Changing a nanobody against an EF1B exchange domain

The target is the translation elongation factor EF1B beta/delta subunit guanine nucleotide exchange domain-containing protein from Oppiidae, possibly just one domain of it.

Target sequence: MVVSVQQVDEEAEKAKAERVQAYHEKKSKKAAVIAKSNVILDVKPWDDETDMKAMEAKVRTIAMDGLVWGVSKLVPLAYGIFKLQIVCVVEDEKVSIDDLTEQIEAFEDFVQSVDIAAFQKI

Starting nanobody, numbered sequentially along the chain: QVQLVETGGGLVQPGGSLKLSCAASGSINDDYLVGWYRQAPGKQRELVATMWGEYVIYSEDSVKGRFTISRDNAKNTVYLQMNSLKPEDTAVYYCNAQDTARFGAQYWGQGTQVTVSS

Here is the predicted structure of the unmutated complex.
């Protein structure tokens, strides 16, 4: 089941009215609001012999403008096999999750697959 | 499967404190991403703070140092301690939980009103 995205809508119309008044006095030095999301990724190894610390180190070498890596943990899957769950914060307009997933999967010696475990728009 | 119920909202003066509770009807554990959102009249809902397991992984800048998210898995409850409340904190506060073991399993409470006014 697809995760429910916050707000259907857009009360963008009402937001316009409110923005005009309060916003002029603050916007002269205010940076634009940058849309970001917390993403938790499941990174699955091929088998129980995969060096999970080395795999995580490889994943963390991925650098993209707008990507910041966070905390992680190892989660048991079955019979001696673990997956890496890792948090990242991405700028929505700069980071394609598909591109990030492809880069992680390119570590073919370590990574079998990558899936999204959770998504949380900030 | 999991129902969330928020309590602890109310009317409070600026500078006051409130502690919100979110009771879950089912077991929530360290695999859950849990958080508090708020929605002020006429504004979009915004994330206030979130925890994954024992880690606080997000706190909105305007509440840092004033609001603290915590959880008690034995009681299936998530908390938001709100100190030094300001009128701009007035909003409906919602609890949210996502099961990271099953993408798409997300639950919301009905919300509790917090009003900060003299």
């Amino acid at each position: 089941m697809v995760v429910s995205v916050q707000q259907v809508d857009e009360e963008a119309e009402k937001a316009k009215a409110e923005r005009v008044q309060a916003y002029h006095e603050k916007k002269s030095k205010k940076a634009a609001v940058i849309a970001k999301s917390n993403v938790i990724l499941d990174v699955k190894p091929w088998d129980d012999e995969t060096d999970m610390k080395a795999m995580e180190a490889k994943v963390r070498t991925i650098a993209m403008d707008g990507l910041v890596w966070g905390v992680s943990k190892l989660v048991p899957l079955a019979y001696g096999i673990f997956k890496l769950q890792i948090v990242c914060v991405v700028e929505d307009e700069k980071v394609s999750i598909d591109d990030l997933t492809e880069q992680i999967e390119a570590f073919e010696d370590f990574v079998q697959s990558v899936d999204i475990a959770a998504f949380q728009k900030i | 499967q999991v129902q969330l119920v928020e309590t602890g909202g109310g009317l409070v003066q600026p500078g006051g404190s409130l502690k919100l509770s979110c009771a879950a009807s089912g077991s929530i554990n360290d695999d859950y991403l849990v958080g508090w959102y708020r929605q002020a009249p006429g504004k979009q809902r915004e994330l206030v703070a979130t925890m994954w397991g024992e880690y606080v992984i997000y706190s909105e800048d305007s509440v840092k140092g004033r609001f603290t998210i915590s959880r008690d898995n034995a009681k299936n409850t998530v908390y938001l301690q709100m100190n030094s409340l300001k009128p701009e904190d007035t909003a409906v506060y919602y609890c949210n939980a996502q099961d990271t073991a099953r993408f798409g399993a997300q639950y919301w409470g009905q919300g509790t009103q917090v009003t900060v006014s003299s």

All structures are computed, and so is every verdict on whether a change strengthens, weakens or preserves binding; nothing is measured.

The binder's Asp30, in CDR1, makes a backbone hydrogen bond to target Lys73, and its Tyr58, in CDR2, rests on target Ile122. Do Asp30Gln and Tyr58Phe together improve affinity?

Prediction: No, affinity is steady. Both contacts persist, suggesting that neither needs the acid or the hydroxyl. The starting design remains the parent, the best so far and the basis of the next mutant.

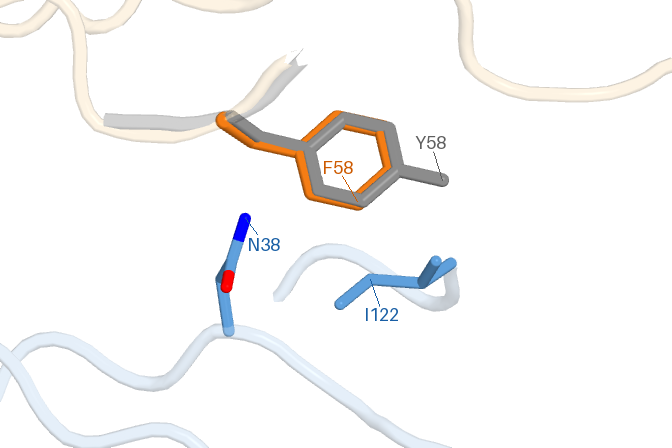
Tyr58Phe near target Asn38 and Ile122, with the old side chain gray, the new one orange and target residues blue. These views use one predicted model apiece and draw its polar contacts as dashes; the text goes by what most predictions agree on, which may be fewer bonds.

Gly53 and Val56, in the binder's CDR2, make no lasting target contact. Would a mutant with Gly53Thr and Val56Thr bind better or worse than the parent?

Prediction: Better. Thr53 now lies against target Lys73, while Thr56 stays clear. The added packing may explain the gain, though neither change is tried alone. Both are carried into the new parent.

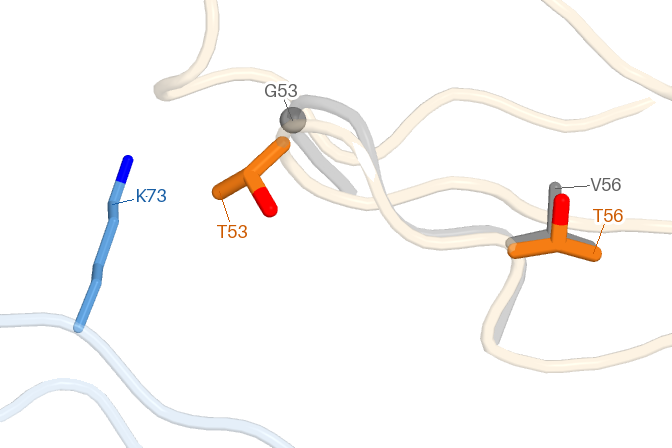
Gly53Thr and Val56Thr, with target Lys73.

The binder's Asp30 bonds through its backbone to target Lys73, and its Thr100, in CDR3, hydrogen-bonds to target Gln85. Are Asp30Ser and Thr100Tyr tolerated?

Prediction: No, affinity falls sharply. Ser30 disengages, and Tyr100 lies on target Ala118 and Phe119 instead of bonding to Gln85. The binder's Leu47, Gln98 and Phe103 also lose contacts, so the bulky ring may be displacing CDR3.

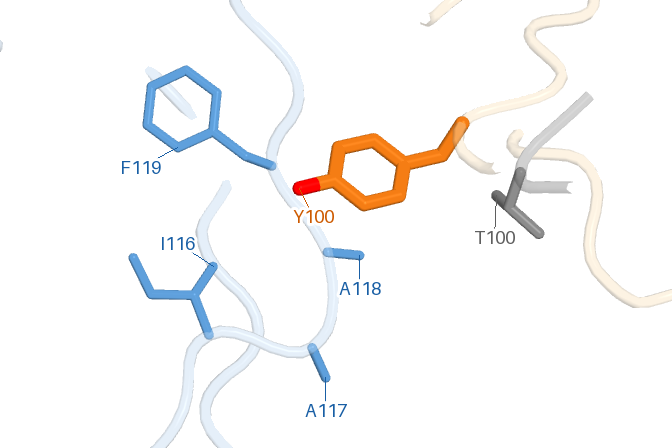
Thr100Tyr by target Ile116, Ala117, Ala118 and Phe119, with the old binder overlaid on the new pose.

The binder's Leu33, in CDR1, packs against target Ile40 and Gln120. Does Leu33Ile improve affinity?

Prediction: No, it drops steeply. Ile33 reaches the same partners, but binder Leu47 leaves target Gln120 and binder Phe103 leaves target Ala117. Branching closer to the backbone may disturb how these neighbors sit.

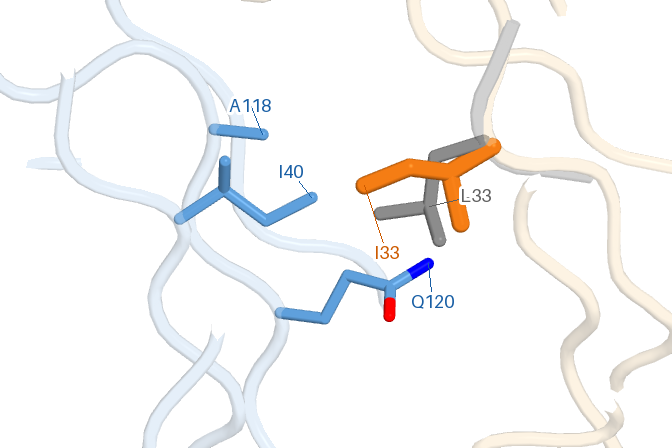
Leu33Ile by target Ile40, Ala118 and Gln120, with the old binder overlaid on the new pose.

The binder's Gln98, in CDR3, hydrogen-bonds to the backbone of target Phe119. Would Gln98Asn bind better or worse than the parent?

Prediction: Worse. Asn98 only grazes target Ala118 and Phe119. Its amide, one carbon closer to the main chain, probably cannot reach far enough to make the bond.

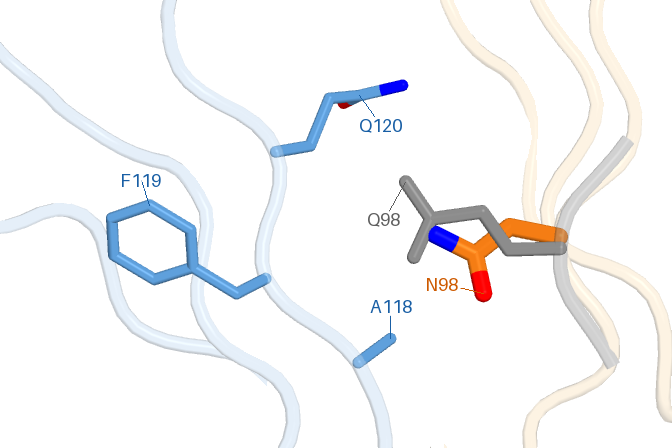
Gln98Asn near target Ala118, Phe119 and Gln120.

In the binder's CDR2, Tyr55 covers target Val71 and Tyr58 covers target Ile122. Can Tyr55Leu and Tyr58Lys be made without losing affinity?

Prediction: No, the loss is large, and the mutant cannot be placed reliably on the target. These hydrophobic partners may need broad rings over them, but the two changes cannot be separated.

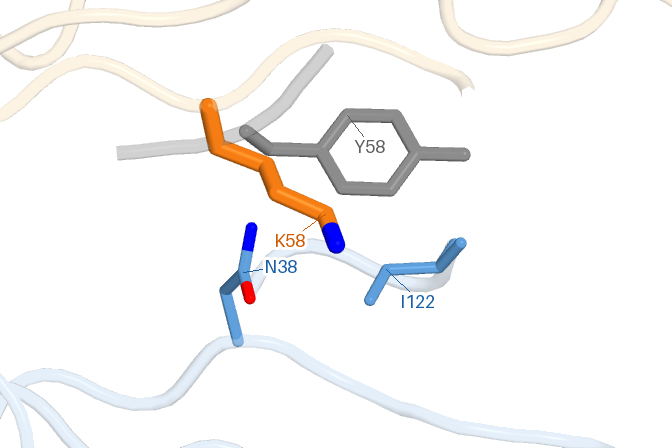
Tyr58Lys by target Asn38 and Ile122, with the mutant overlaid on the parent's pose.

The binder's Trp52, in CDR2, spreads across target Ile40, Val71, Ser72, Lys73, Gln85 and Val87. Does Trp52Asn raise affinity?

Prediction: No, affinity falls greatly, and no trustworthy binding pose emerges. A small polar amide presumably cannot replace the wide indole ring on this partly hydrophobic face of the target's strands.

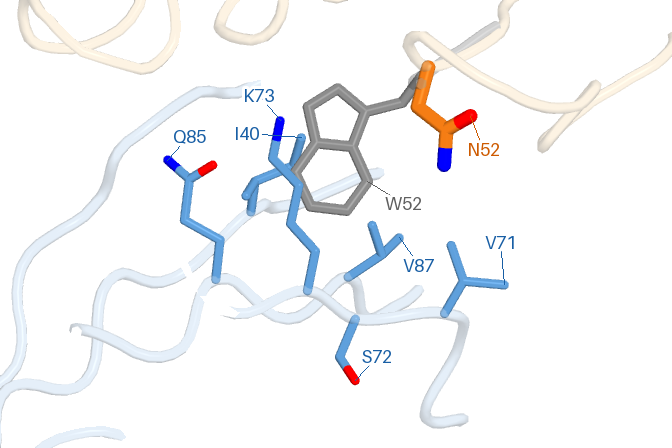
Trp52Asn by target Ile40, Val71, Ser72, Lys73, Gln85 and Val87, with the mutant overlaid on the parent's pose.

The binder's Thr50, in CDR2, both packs against and hydrogen-bonds to target Gln120. How would Thr50Tyr compare with the parent?

Prediction: It binds far worse, and its placement is uncertain. Tyrosine keeps a hydroxyl but holds it much farther out, on a ring that may be too large for this spot.

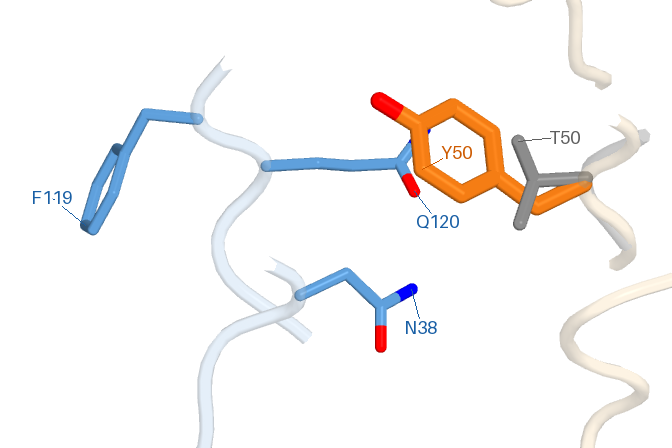
Thr50Tyr by target Asn38, Phe119 and Gln120, with the mutant overlaid on the parent's pose.

The binder's Tyr55 sits on target Val71, and its Phe103, in CDR3, lies along target Ile116, Ala117, Ala118 and Phe119. Are Tyr55Gly and Phe103Leu tolerated?

Prediction: No, much affinity is lost. Gly55 holds no steady contact, and Leu103 merely brushes target Ile116. Binder Trp52 also slips off target Ser72. Binder Thr100 gains a backbone bond to target Gln85, apparently too little to offset the lost packing.

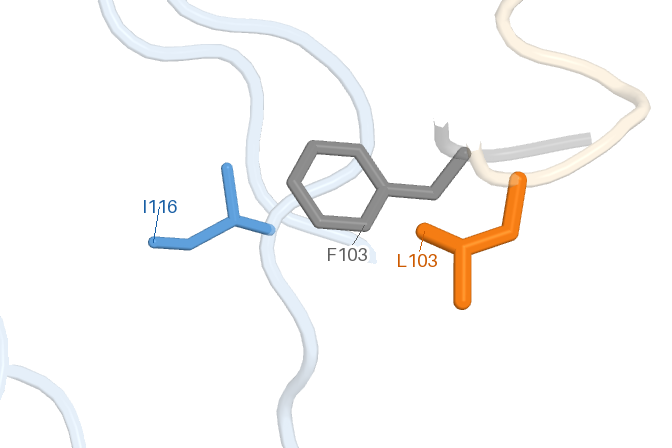
Phe103Leu by target Ile116, with the old binder overlaid on the new pose.

In the binder's CDR2, Tyr55 meets target Val71 and Ile57 meets target Val87. Do Tyr55Phe and Ile57Thr improve affinity?

Prediction: No, it declines sharply. Both packing contacts survive, and binder Gln98 gains one with target Ala118. Thr57 bonds to target Asn38, as does binder Thr50, which gives up its bond to target Gln120. That exchange of partners may be costly.

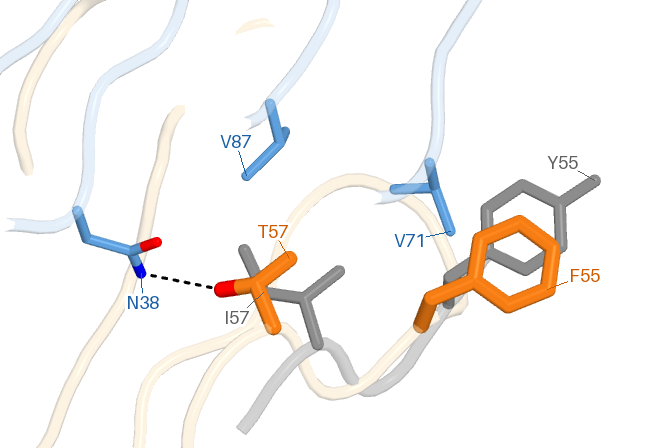
Ile57Thr and Tyr55Phe near target Asn38, Val71 and Val87.

The binder's Thr50 bonds to target Gln120, while its Tyr55 packs against target Val71. Would Thr50Asn with Tyr55Phe bind better or worse than the parent?

Prediction: Much worse. Phe55 stays on Val71, Asn50 bonds to target Asn38 and Gln120, and binder Tyr37 gains packing on Gln120. However, the binder's Asp30, Leu33 and Leu47 lose contacts, suggesting a shifted fit. Tyr55Phe, shared with the previous mutant, could also be responsible.

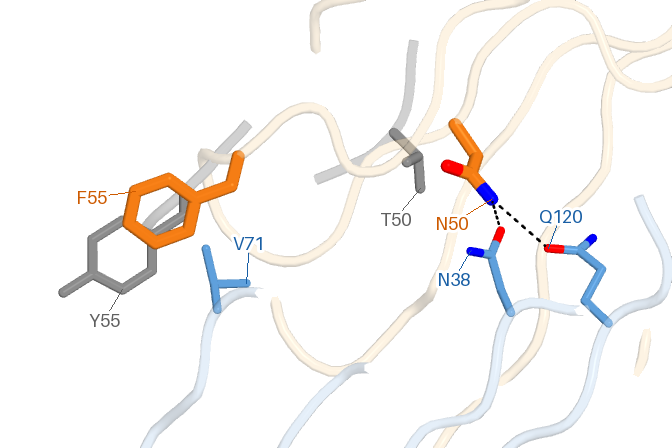
Thr50Asn and Tyr55Phe near target Asn38, Val71 and Gln120.

The binder's Leu33 touches target Ile40 and Gln120, and its Tyr58 touches target Ile122. Does affinity survive Leu33Val and Tyr58Val?

Prediction: No, it falls heavily, leaving no dependable pose. Both side chains shrink and may leave gaps. Valine also shares the early branching of the isoleucine tried at binder position 33.

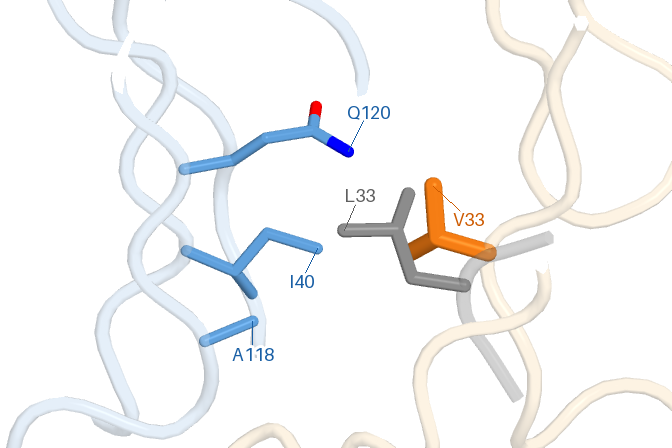
Leu33Val near target Ile40, Ala118 and Gln120.

The binder's Ile57 packs against target Val87. Does Ile57Leu improve affinity?

Prediction: Yes, affinity improves. Leu57 has the same partner, so the contacts do not explain the gain; its shape may simply fit the valine better. This mutant becomes the parent.

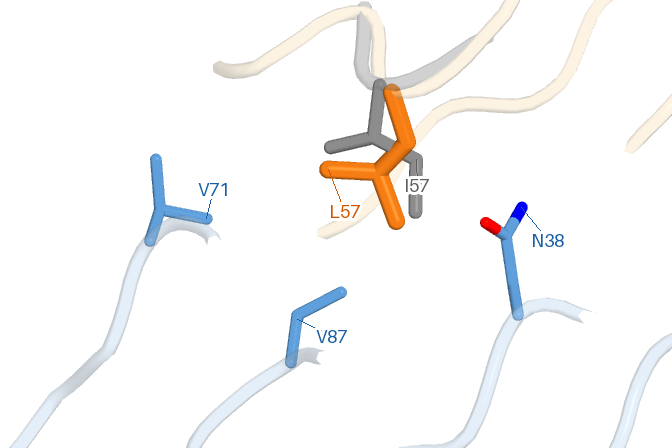
Ile57Leu by target Asn38, Val71 and Val87, with the old binder overlaid on the new pose.

The binder's Thr50 bonds to target Gln120, whereas its Arg102, in CDR3, has no stable partner. Would Thr50Ile with Arg102Gln bind better or worse than the parent?

Prediction: Far worse. Ile50, lacking a hydroxyl, only skims target Asn38 and Gln120, and Gln102 remains unengaged. Binder Leu47 leaves Gln120, and binder Gln98 loses its bond to target Phe119. Losing the threonine is the likelier cause, given the other mutants at that position.

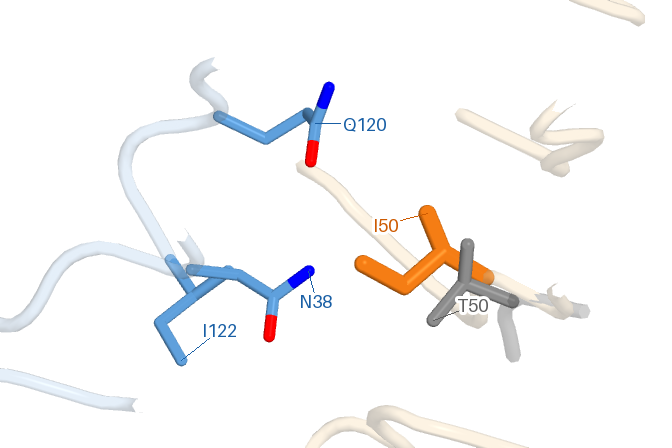
Thr50Ile near target Asn38, Gln120 and Ile122.

The binder's Asp31, in CDR1, forms a salt bridge with target Lys73, and its Trp52 covers the patch around target Ile40 and Val87. Are Asp31Ser and Trp52Leu tolerated?

Prediction: No, affinity is greatly reduced. Ser31 loses the bridge, and Leu52 makes only glancing contact with target Ile40, Gln85 and Val87. Taken with Trp52Asn, this suggests that the patch needs breadth as well as hydrophobicity.

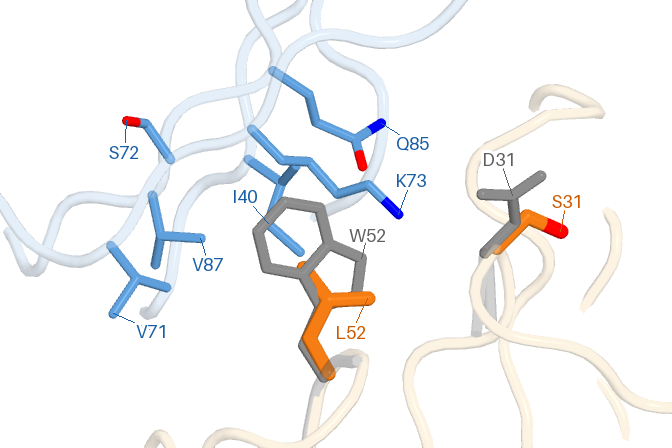
Trp52Leu and Asp31Ser near target Ile40, Val71, Ser72, Lys73, Gln85 and Val87.

In the current parent, which carries Leu57, the binder's Leu33 rests on target Gln120. Does Leu33Ile improve affinity in this setting?

Prediction: No, it again drops steeply. Ile33 packs against target Ile40 instead, and binder Thr100 trades its bond to target Gln85 for contact with target Ala118. Binder Leu47 once more leaves Gln120, supporting the idea that this branching unsettles the neighbors.

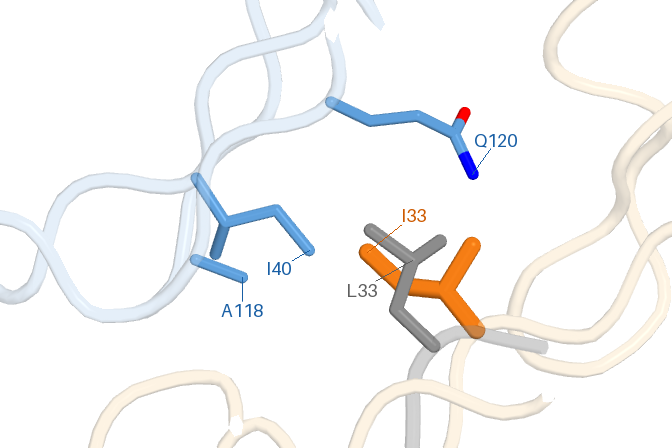
Leu33Ile near target Ile40, Ala118 and Gln120.

The binder's Asp31 pairs with the charge of target Lys73, and its Ala101, in CDR3, makes no consistent contact. Would Asp31Phe with Ala101Leu bind better or worse than the parent?

Prediction: Better. Phe31 packs against target Lys73 and Val75, while Leu101 lightly touches target Val75, Lys83 and Gln85. Binder Glu54 now supplies a salt bridge to Lys73. The pair plausibly adds hydrophobic cover while the lysine keeps an acidic partner. Both changes are kept.

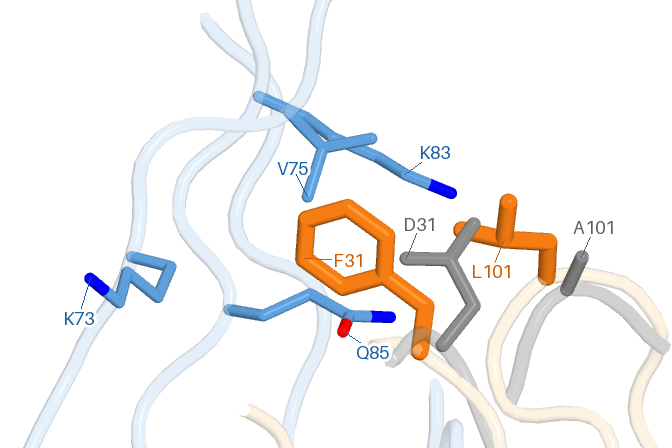
Asp31Phe and Ala101Leu near target Lys73, Val75, Lys83 and Gln85.

This last mutant is the best design overall. It carries Asp31Phe, Gly53Thr, Val56Thr, Ile57Leu and Ala101Leu, has a confidently modelled interface, and is predicted to bind far better than the start.

Final sequence: QVQLVETGGGLVQPGGSLKLSCAASGSINDFYLVGWYRQAPGKQRELVATMWTEYTLYSEDSVKGRFTISRDNAKNTVYLQMNSLKPEDTAVYYCNAQDTLRFGAQYWGQGTQVTVSS

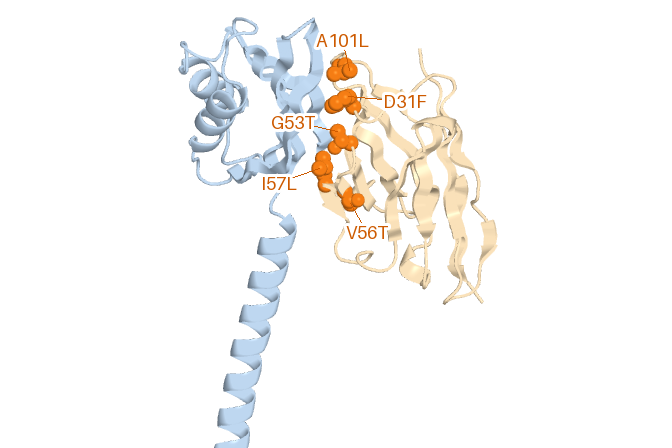
The final complex, with the target pale blue, the binder pale orange and side chains that differ from the start as orange spheres.

The predictions favor a binder that covers the target's strands with large, well-fitted side chains. Binder Trp52 is central, spanning target Ile40, Val71, Lys73, Gln85 and Val87. Beside it, they favor leucine at binder position 57 against target Val87, and rings at 55 and 58 over target Val71 and Ile122. Tyrosine is the safer choice at 55, while phenylalanine appears acceptable at 58. Target Lys73 suits packing from binder Phe31 and Thr53, with Glu54 meeting its charge, although these contributions are not isolated.

Around target Gln120, the predictions favor binder Leu33 and Leu47 for packing and Thr50 as a compact hydrogen-bonding partner. In CDR3 they favor the reach of Gln98 to the backbone of target Phe119, and the small polar Thr100 against target Gln85. They argue against shrinking Trp52, shortening Gln98, branching near the backbone at binder position 33 and replacing Thr50. On the weaker evidence of paired changes, they also discourage a bulky ring at binder position 100, a polar residue at 57 and loss of the rings at 55, 58 or 103.